# Residue replacements in a minibinder against UPF0147 protein ENO35_04000

The target was the archaeal UPF0147 protein ENO35_04000.

Target sequence: MSKAEEELRAVIEVFDDLIGDQSIPRNLRKVITETKEKLMSKKDSLDLRIASAIFALEDLVNDPSLPIHARSSIFTIIGKLESISSSLS

Starting binder sequence: GRSREMKEILKEVLELLKRAQEGKIDLESANDEILERFKRLKRVAKTEEQRKDALYMYSHMRRVLRAIEREGGGSERAKRLLSEFEEKVYA

Computed backbone of the complex, before any changes:
């Protein structure tokens, strides 16, 4: 298993934790779910899927209804995705 | 190809990145303004090719900002990445 696949799996675990977190408003959990699904879909190259995911998460992290702990987890996801993206080049 | 509005938005992003590189705007402010430009760019992009172009430019922009943040605007990496971004804006 490649390092990139290993790191992506760790990212998906954080996504799953957030999706199951009832303290996050339903509309925001839906965004998180859709972002995960697009990231896992193999319809586009990995770098494009990562760029799309980071863009969506940057918008999400600025939503005032997002709990502080969820915001922290989203920043963790963004950092991990940036690391994966850097290794692809 | 890019629409006229997409080209104008990307030029605005380029100027924000240049200001950030030169230290004329702090990185948090630059990131906020650039994010708003990419939200506009996403709304203006009508074709799948335009949407992919916007995402690739977003990815490149993030690499520029990270290089400025971690290594300073005067670093060789920050200068190279910004120059490459500029080339793609006008390509």
């Amino acid at each position: 298993m490649s390092k990139a696949e290993e790191e992506l799996r760790a990212v998906i675990e954080v996504f799953d934790d957030l999706i199951g977190d009832q303290s996050i408003p339903r509309n925001l959990r839906k965004v998180i779910t859709e972002t995960k699904e697009k990231l896992m879909s193999k319809k586009d190259s990995l770098d494009l899927r990562i760029a799309s995911a980071i863009f969506a998460l940057e918008d999400l992290v600025n939503d005032p209804s997002l709990p502080i702990h969820a915001r922290s987890s989203i920043f963790t996801i963004i950092g991990k995705l940036e690391s994966i993206s850097s290794s692809l080049s | 190809g890019r629409s006229r509005e997409m080209k104008e938005i990307l030029k605005e992003v380029l100027e924000l990145l240049k200001r950030a590189q030169e230290g004329k705007i702090d990185l948090e402010s630059a990131n906020d303004e650039i994010l708003e430009r990419f939200k506009r760019l996403k709304r203006v992009a009508k074709t799948e090719e335009q949407r992919k172009d916007a995402l690739y430019m977003y990815s490149h922009m993030r690499r520029v900002l990270r290089a400025i943040e971690r290594e300073g605007g005067g670093s060789e990496r920050a200068k190279r990445l910004l120059s490459e971004f500029e080339e793609k804006v006008y390509a």

All structures and outcomes here were computed with a structural model, so they are plausible but untested predictions.

## The surface around target F55 and its acidic edges

Design 1 applied F38L+K52S+L55Y to the starting binder, and predicted binding was far weaker. Originally, binder F38 lay against target F55, binder K52 paired with target D44 and touched L48, and binder L55 covered target L48, A51, S52 and F55. The variant could not be placed reliably. Tyrosine may have been too bulky for the leucine's site, but the other replacements could have contributed.

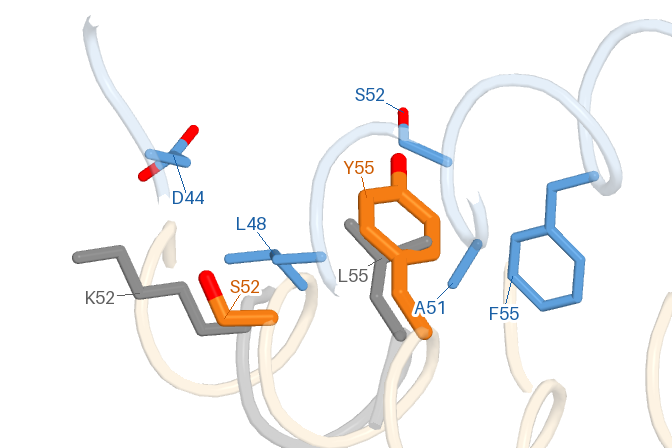
L55Y+K52S near target D44, L48, A51, S52 and F55, with old side chains gray, new ones orange and target residues blue. The close-ups each come from a single predicted structure, whose polar contacts are dashed; the text goes by what most predictions agree on, which may be fewer bonds.

With Y56F+Y58W+R62K, design 2 was expected to hurt badly. Binder Y56 had rested on target L48, binder Y58 on target I54 and F55, and binder R62 on target I54 while bridging to E58 and E82. No dependable binding mode remained, although each replacement looked conservative. One possibility is that lysine could not span the carboxylates as arginine's broad guanidinium group did.

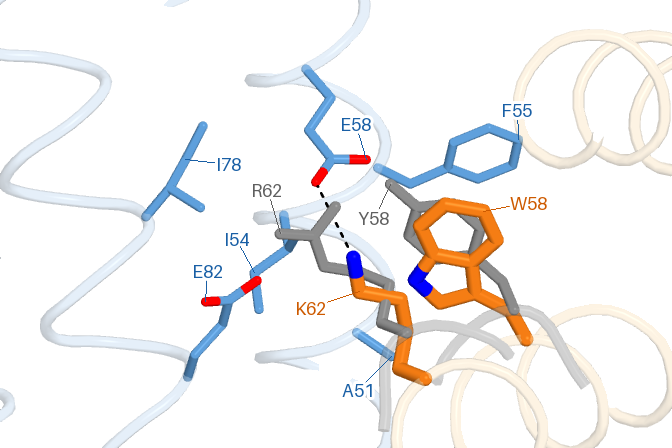
Y58W+R62K beside target I54, F55, E58 and E82.

Design 3 carried only K39Y, and the modelled interface deteriorated sharply. The binder's lysine had lain along target F55 and D59, forming a salt bridge with the latter. Tyrosine left the binder's placement uncertain, perhaps because a rigid, neutral ring suited this acidic edge less than a flexible, positive chain.

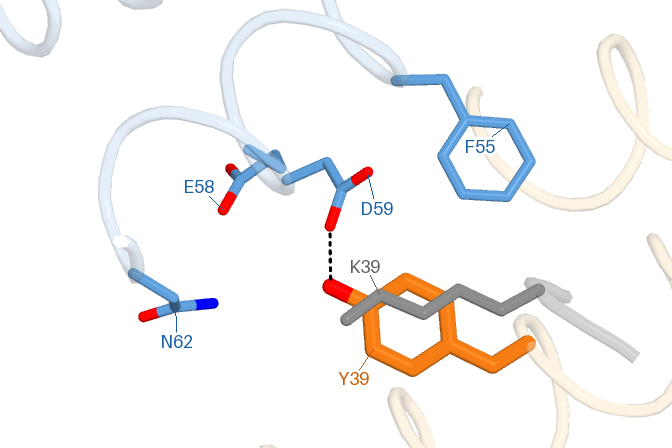
K39Y with target F55, E58, D59 and N62.

Predicted binding was also much weaker with R66L in design 4. Binder R66 had leaned on target E82 and formed a salt bridge to it, whereas leucine found no lasting contact. Binder R62 also lost its packing against target I54, suggesting that R66 helped seat this stretch of helix 3.

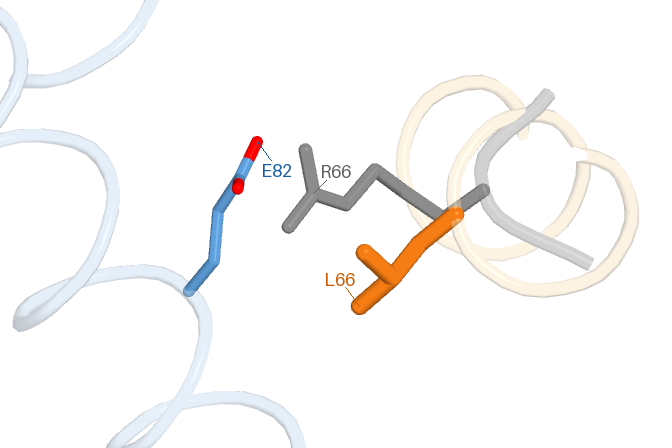
R66L next to target E82.

Design 5, S83D, left predicted binding essentially unchanged. Neither serine nor aspartate at this position in binder helix 4 engaged the target consistently, which probably explains the indifference to charge. The starting binder remained the running best.

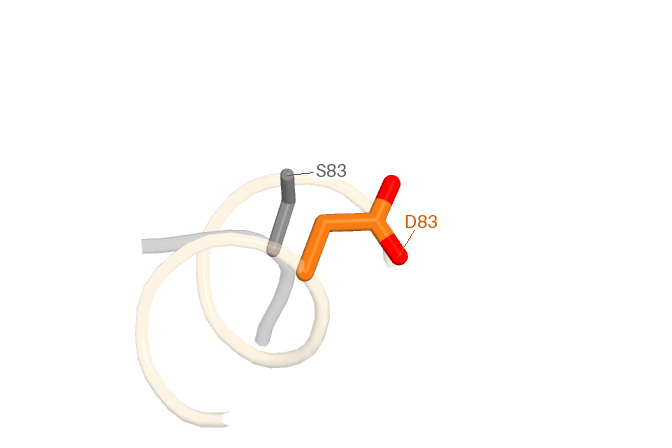
S83D, with no target residue near enough to be drawn.

Design 6 combined L35I+L55N+R62F and was expected to hurt considerably. Binder L35 had contacted target F55 and E58, but the variant gave no trustworthy complex for comparison. A polar asparagine on the largely nonpolar patch under binder L55 was one plausible cost, and losing the salt bridges of binder R62 was another.

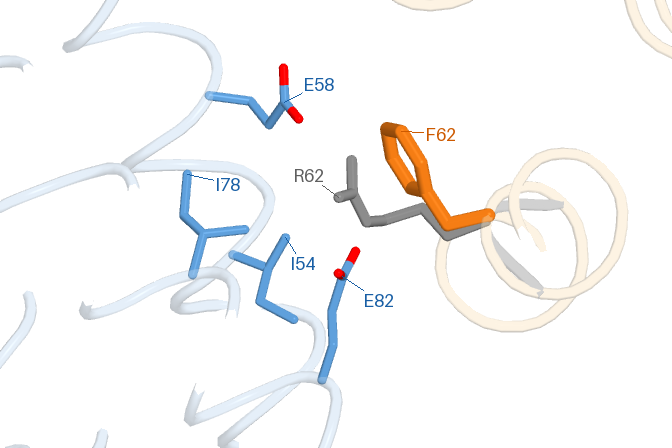
R62F near target I54, E58, I78 and E82, with the variant superimposed on the earlier design's pose.

Design 7 introduced L35Q in binder helix 2, and predicted binding was stronger. Glutamine kept the leucine's packing against target F55 and E58 while adding hydrogen bonds to the F55 backbone and to D59. Its amide apparently suited this partly polar edge well enough to outweigh the salt bridges lost between binder K39 and target D59 and between binder K52 and target D44. This became the running best, carrying Q35 forward.

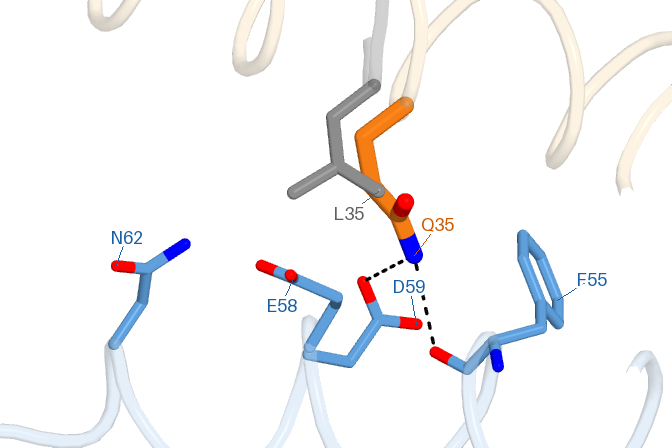
L35Q among target F55, E58, D59 and N62.

## The central contacts and the periphery

The modelled interface deteriorated severely in design 8, Q35N+Y56I+Y58L+R62I. No reliable arrangement emerged, so the cause stayed open. Asparagine may have been too short for the hydrogen bonds of binder Q35. The binder also gave up the tyrosine rings facing target L48, I54 and F55, along with the charge that had paired with target E58 and E82.

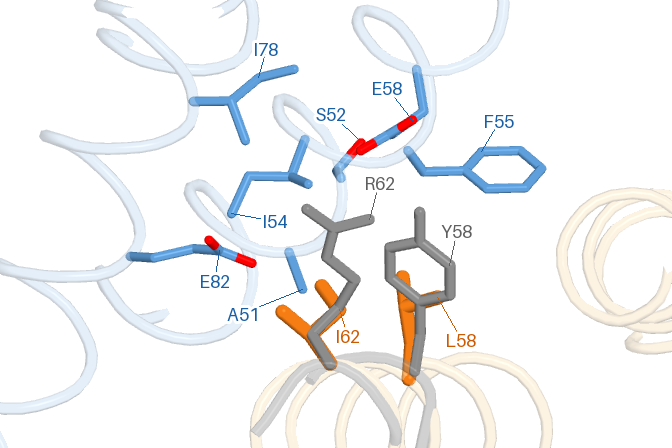
R62I+Y58L near target I54, F55, E58 and E82, with the variant overlaid on the earlier design's pose.

Design 9, R77K, was expected to make little difference. The arginine in binder helix 4 had only grazed target S86, and lysine made no persistent contact, so that interaction seemed dispensable. Design 7 stayed the running best.

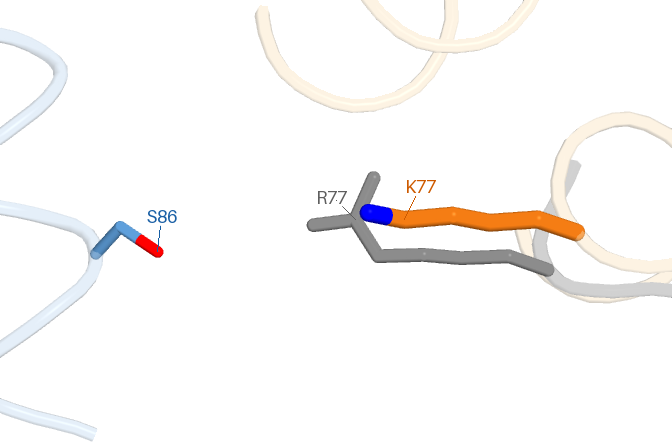
R77K beside target S86.

For design 10, K39T+Y58F+R66F, predicted binding was far weaker. Binder K39 had lain against target F55 and D59, binder Y58 against target I54 and F55, and binder R66 had paired with target E82. The new contacts could not be established. Removing the charge at position 66 echoed design 4, so the result did not show whether the hydroxyl of binder Y58 mattered.

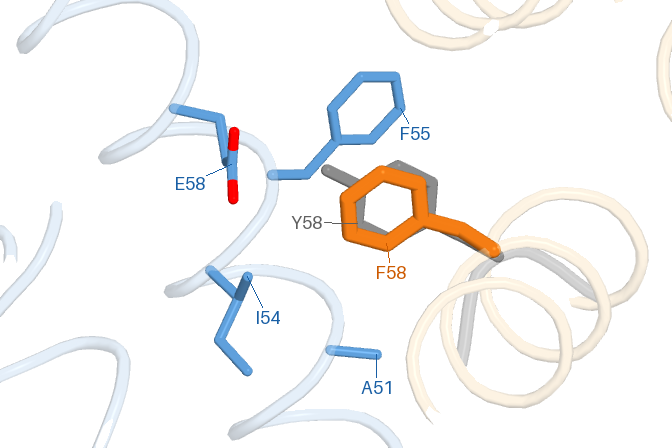
Y58F with target A51, I54, F55 and E58.

Design 11 brought F38W+Y56I+Y58T+R66N and was expected to hurt greatly. The binder no longer settled into a credible position. Around target F55, it had enlarged one contacting ring and removed another, while also altering the residues facing target L48 and E82. Crowding, lost packing and lost charge were all possible causes.

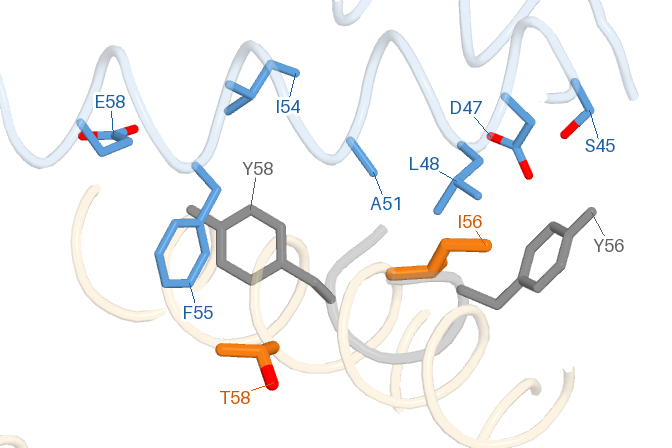
Y56I+Y58T near target L48, A51, I54 and F55.

In design 12, D32S+Q35V+R77H, the modelled interface deteriorated markedly. Binder V35 merely brushed target E58, without glutamine's hydrogen bonds or its packing on target F55. The faint contacts of binder D32 with target N62 and binder R77 with target S86 disappeared. Binder K39 regained its salt bridge to target D59, but binder R62 stopped packing against target I54 and E58. The short, nonpolar valine was the likeliest cause, though it was not tested alone.

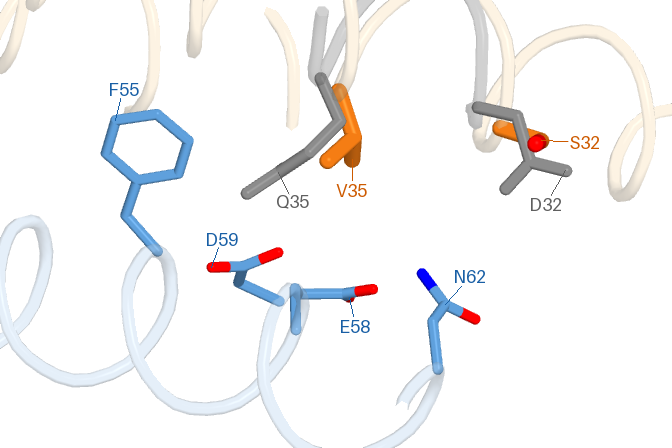
Q35V+D32S beside target F55, E58, D59 and N62.

Design 13, F38I+K52R+Y56S+Y58F, gave much weaker predicted binding. Binder F38 and Y58 had flanked target F55, while binder K52 and Y56 had met target L48. The variant's docking was too uncertain to interpret, but isoleucine and serine may have left these hydrophobic target residues poorly covered.

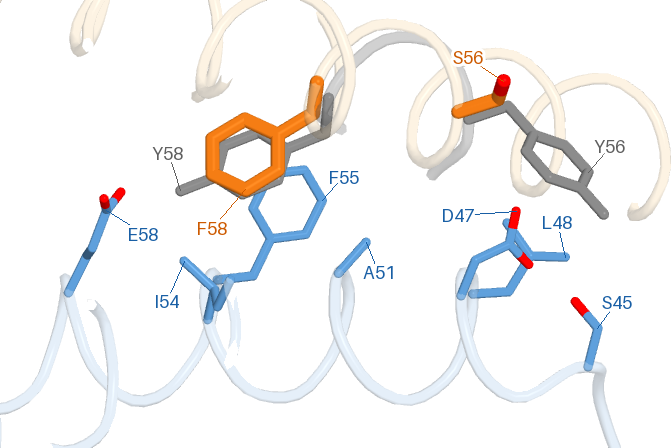
Y58F+Y56S with target L48, A51, I54 and F55.

With L41I+K46E+R77K in design 14, the modelled interface improved. Binder positions 41, in helix 2, and 46, in the following loop, had no sustained target contact before or after, and position 77 lost its light touch on target S86. Elsewhere, binder K52 recovered its salt bridge to target D44. Since R77K alone had been neutral, the other replacements may have adjusted the start of helix 3, but direct contacts did not explain the gain. All three were carried forward in the new running best.

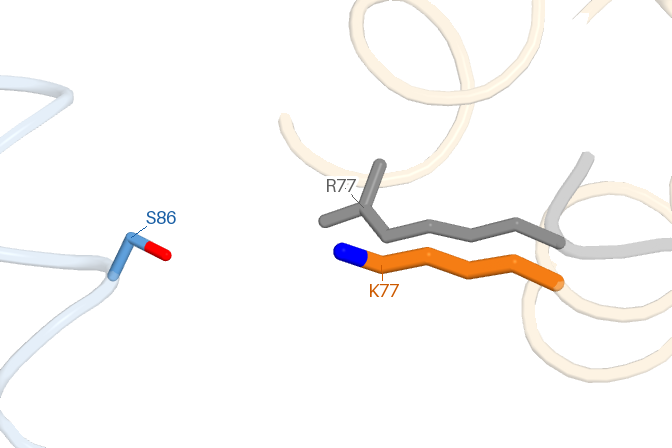
R77K shown with target S86.

## The E58 edge and the L48 patch of the target

Design 15 made N31Y+D32S+Q35E+Y58M, and predicted binding was far weaker. Binder N31 had hydrogen-bonded to target E58, and binder Q35 to target D59 and the F55 backbone. No convincing complex was obtained. Charged glutamate cannot donate hydrogen bonds as glutamine does and may have been repelled by this acidic edge, although added bulk at binder position 31 or the missing ring at 58 could also have mattered.

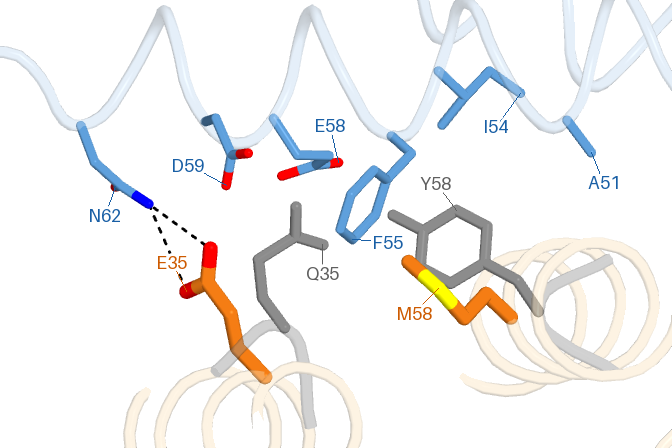
Q35E+Y58M near target I54, F55, E58 and D59.

Design 16 made N31K+A45V+Y56R+E69A and was expected to help. Binder K31 replaced the hydrogen bond to target E58 with packing and a salt bridge. Binder R56 kept the tyrosine's contact with target L48, presumably through its hydrocarbon stem, while binder positions 45 and 69 still had no stable target contact. Target D44 switched its salt bridge from binder K52 to binder R51. The new charge pair at target E58 was an attractive explanation, but no replacement was isolated. The whole set entered the running best.

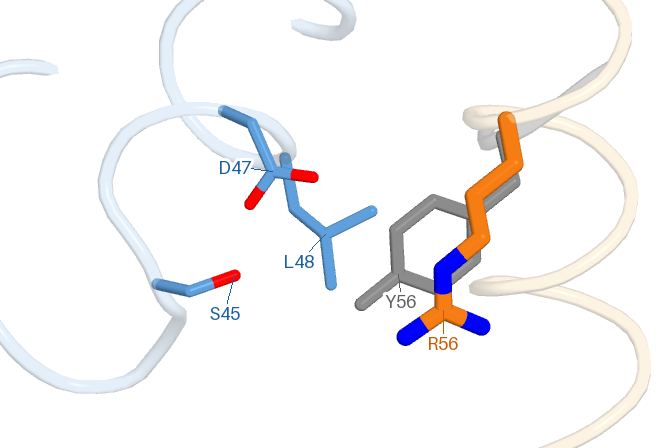
Y56R beside target S45, D47 and L48.

The modelled interface deteriorated greatly with L55R in design 17. The binder's leucine had sat on target L48, A51 and S52. Arginine instead lay against target S52 and F55, close to the like charge of target K38. The binder shifted, so its K31 lost target E58 and its Q35 lost the hydrogen bond to the target F55 backbone. New contacts from binder K42 and A54 did not compensate. A long, charged side chain seemed a poor match for this compact, largely nonpolar site.

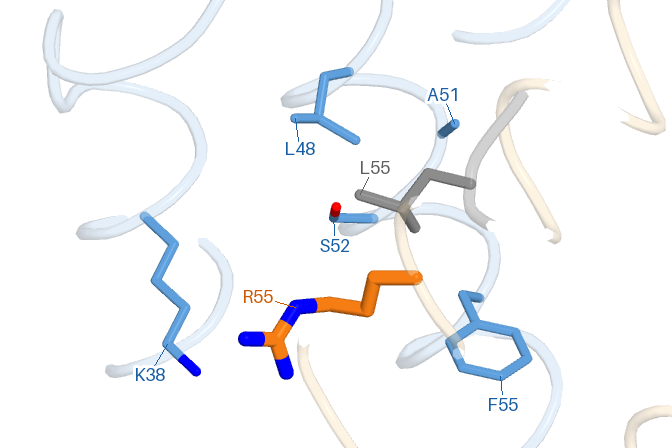
L55R among target K38, L48, A51, S52 and F55.

Design 18, S59T, left predicted binding about the same. Serine and threonine at this position in binder helix 3 both skimmed target A51 and S85, so the extra methyl group apparently added little. A hydrogen bond appeared between binder R66 and target S86 without a clear benefit, and the replacement was not kept.

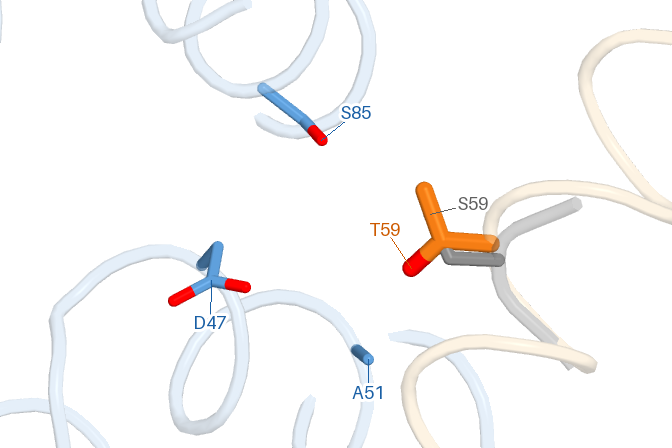
S59T with target D47, A51 and S85.

## The whole interface

The overall best was design 16, whose predicted binding was far stronger than that of the starting binder. It carried N31K+L35Q+L41I+A45V+K46E+Y56R+E69A+R77K, and its interface was modelled with confidence.

Final binder sequence: GRSREMKEILKEVLELLKRAQEGKIDLESAKDEIQERFKRIKRVVETEEQRKDALRMYSHMRRVLRAIAREGGGSEKAKRLLSEFEEKVYA

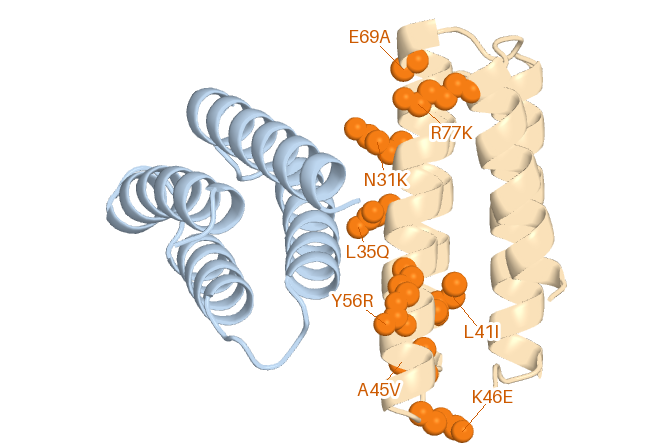
The whole final complex, with the target pale blue, the binder pale orange and side chains that differ from the start as orange spheres.

The predictions favor a binder that covers the target's hydrophobic centre. Target F55 was surrounded by binder Q35, F38, K39, K42 and Y58, with that tyrosine also reaching target I54. Binder L55 supplied a compact, nonpolar side chain for target L48, A51 and S52. Keeping the rings at binder positions 38 and 58 looks prudent, although they were only replaced alongside other residues. Binder position 56 could meet target L48 with either tyrosine or arginine.

Around that centre, the predictions favor hydrogen-bond donors and positive charges facing the target's acids. Glutamine at binder position 35 had the clearest support, reaching target D59 and the F55 backbone. Lysines suited binder positions 31 and 39, opposite target E58 and D59. Arginines suited binder position 62, between target E58 and E82, and position 66, beside E82. Target D44 could pair with binder R51 or K52.

The replacements to avoid, on the evidence of single changes, are tyrosine at binder position 39, arginine at 55 and leucine at 66. Combined changes also argue, less directly, against shortening or charging binder Q35 and against replacing binder R62.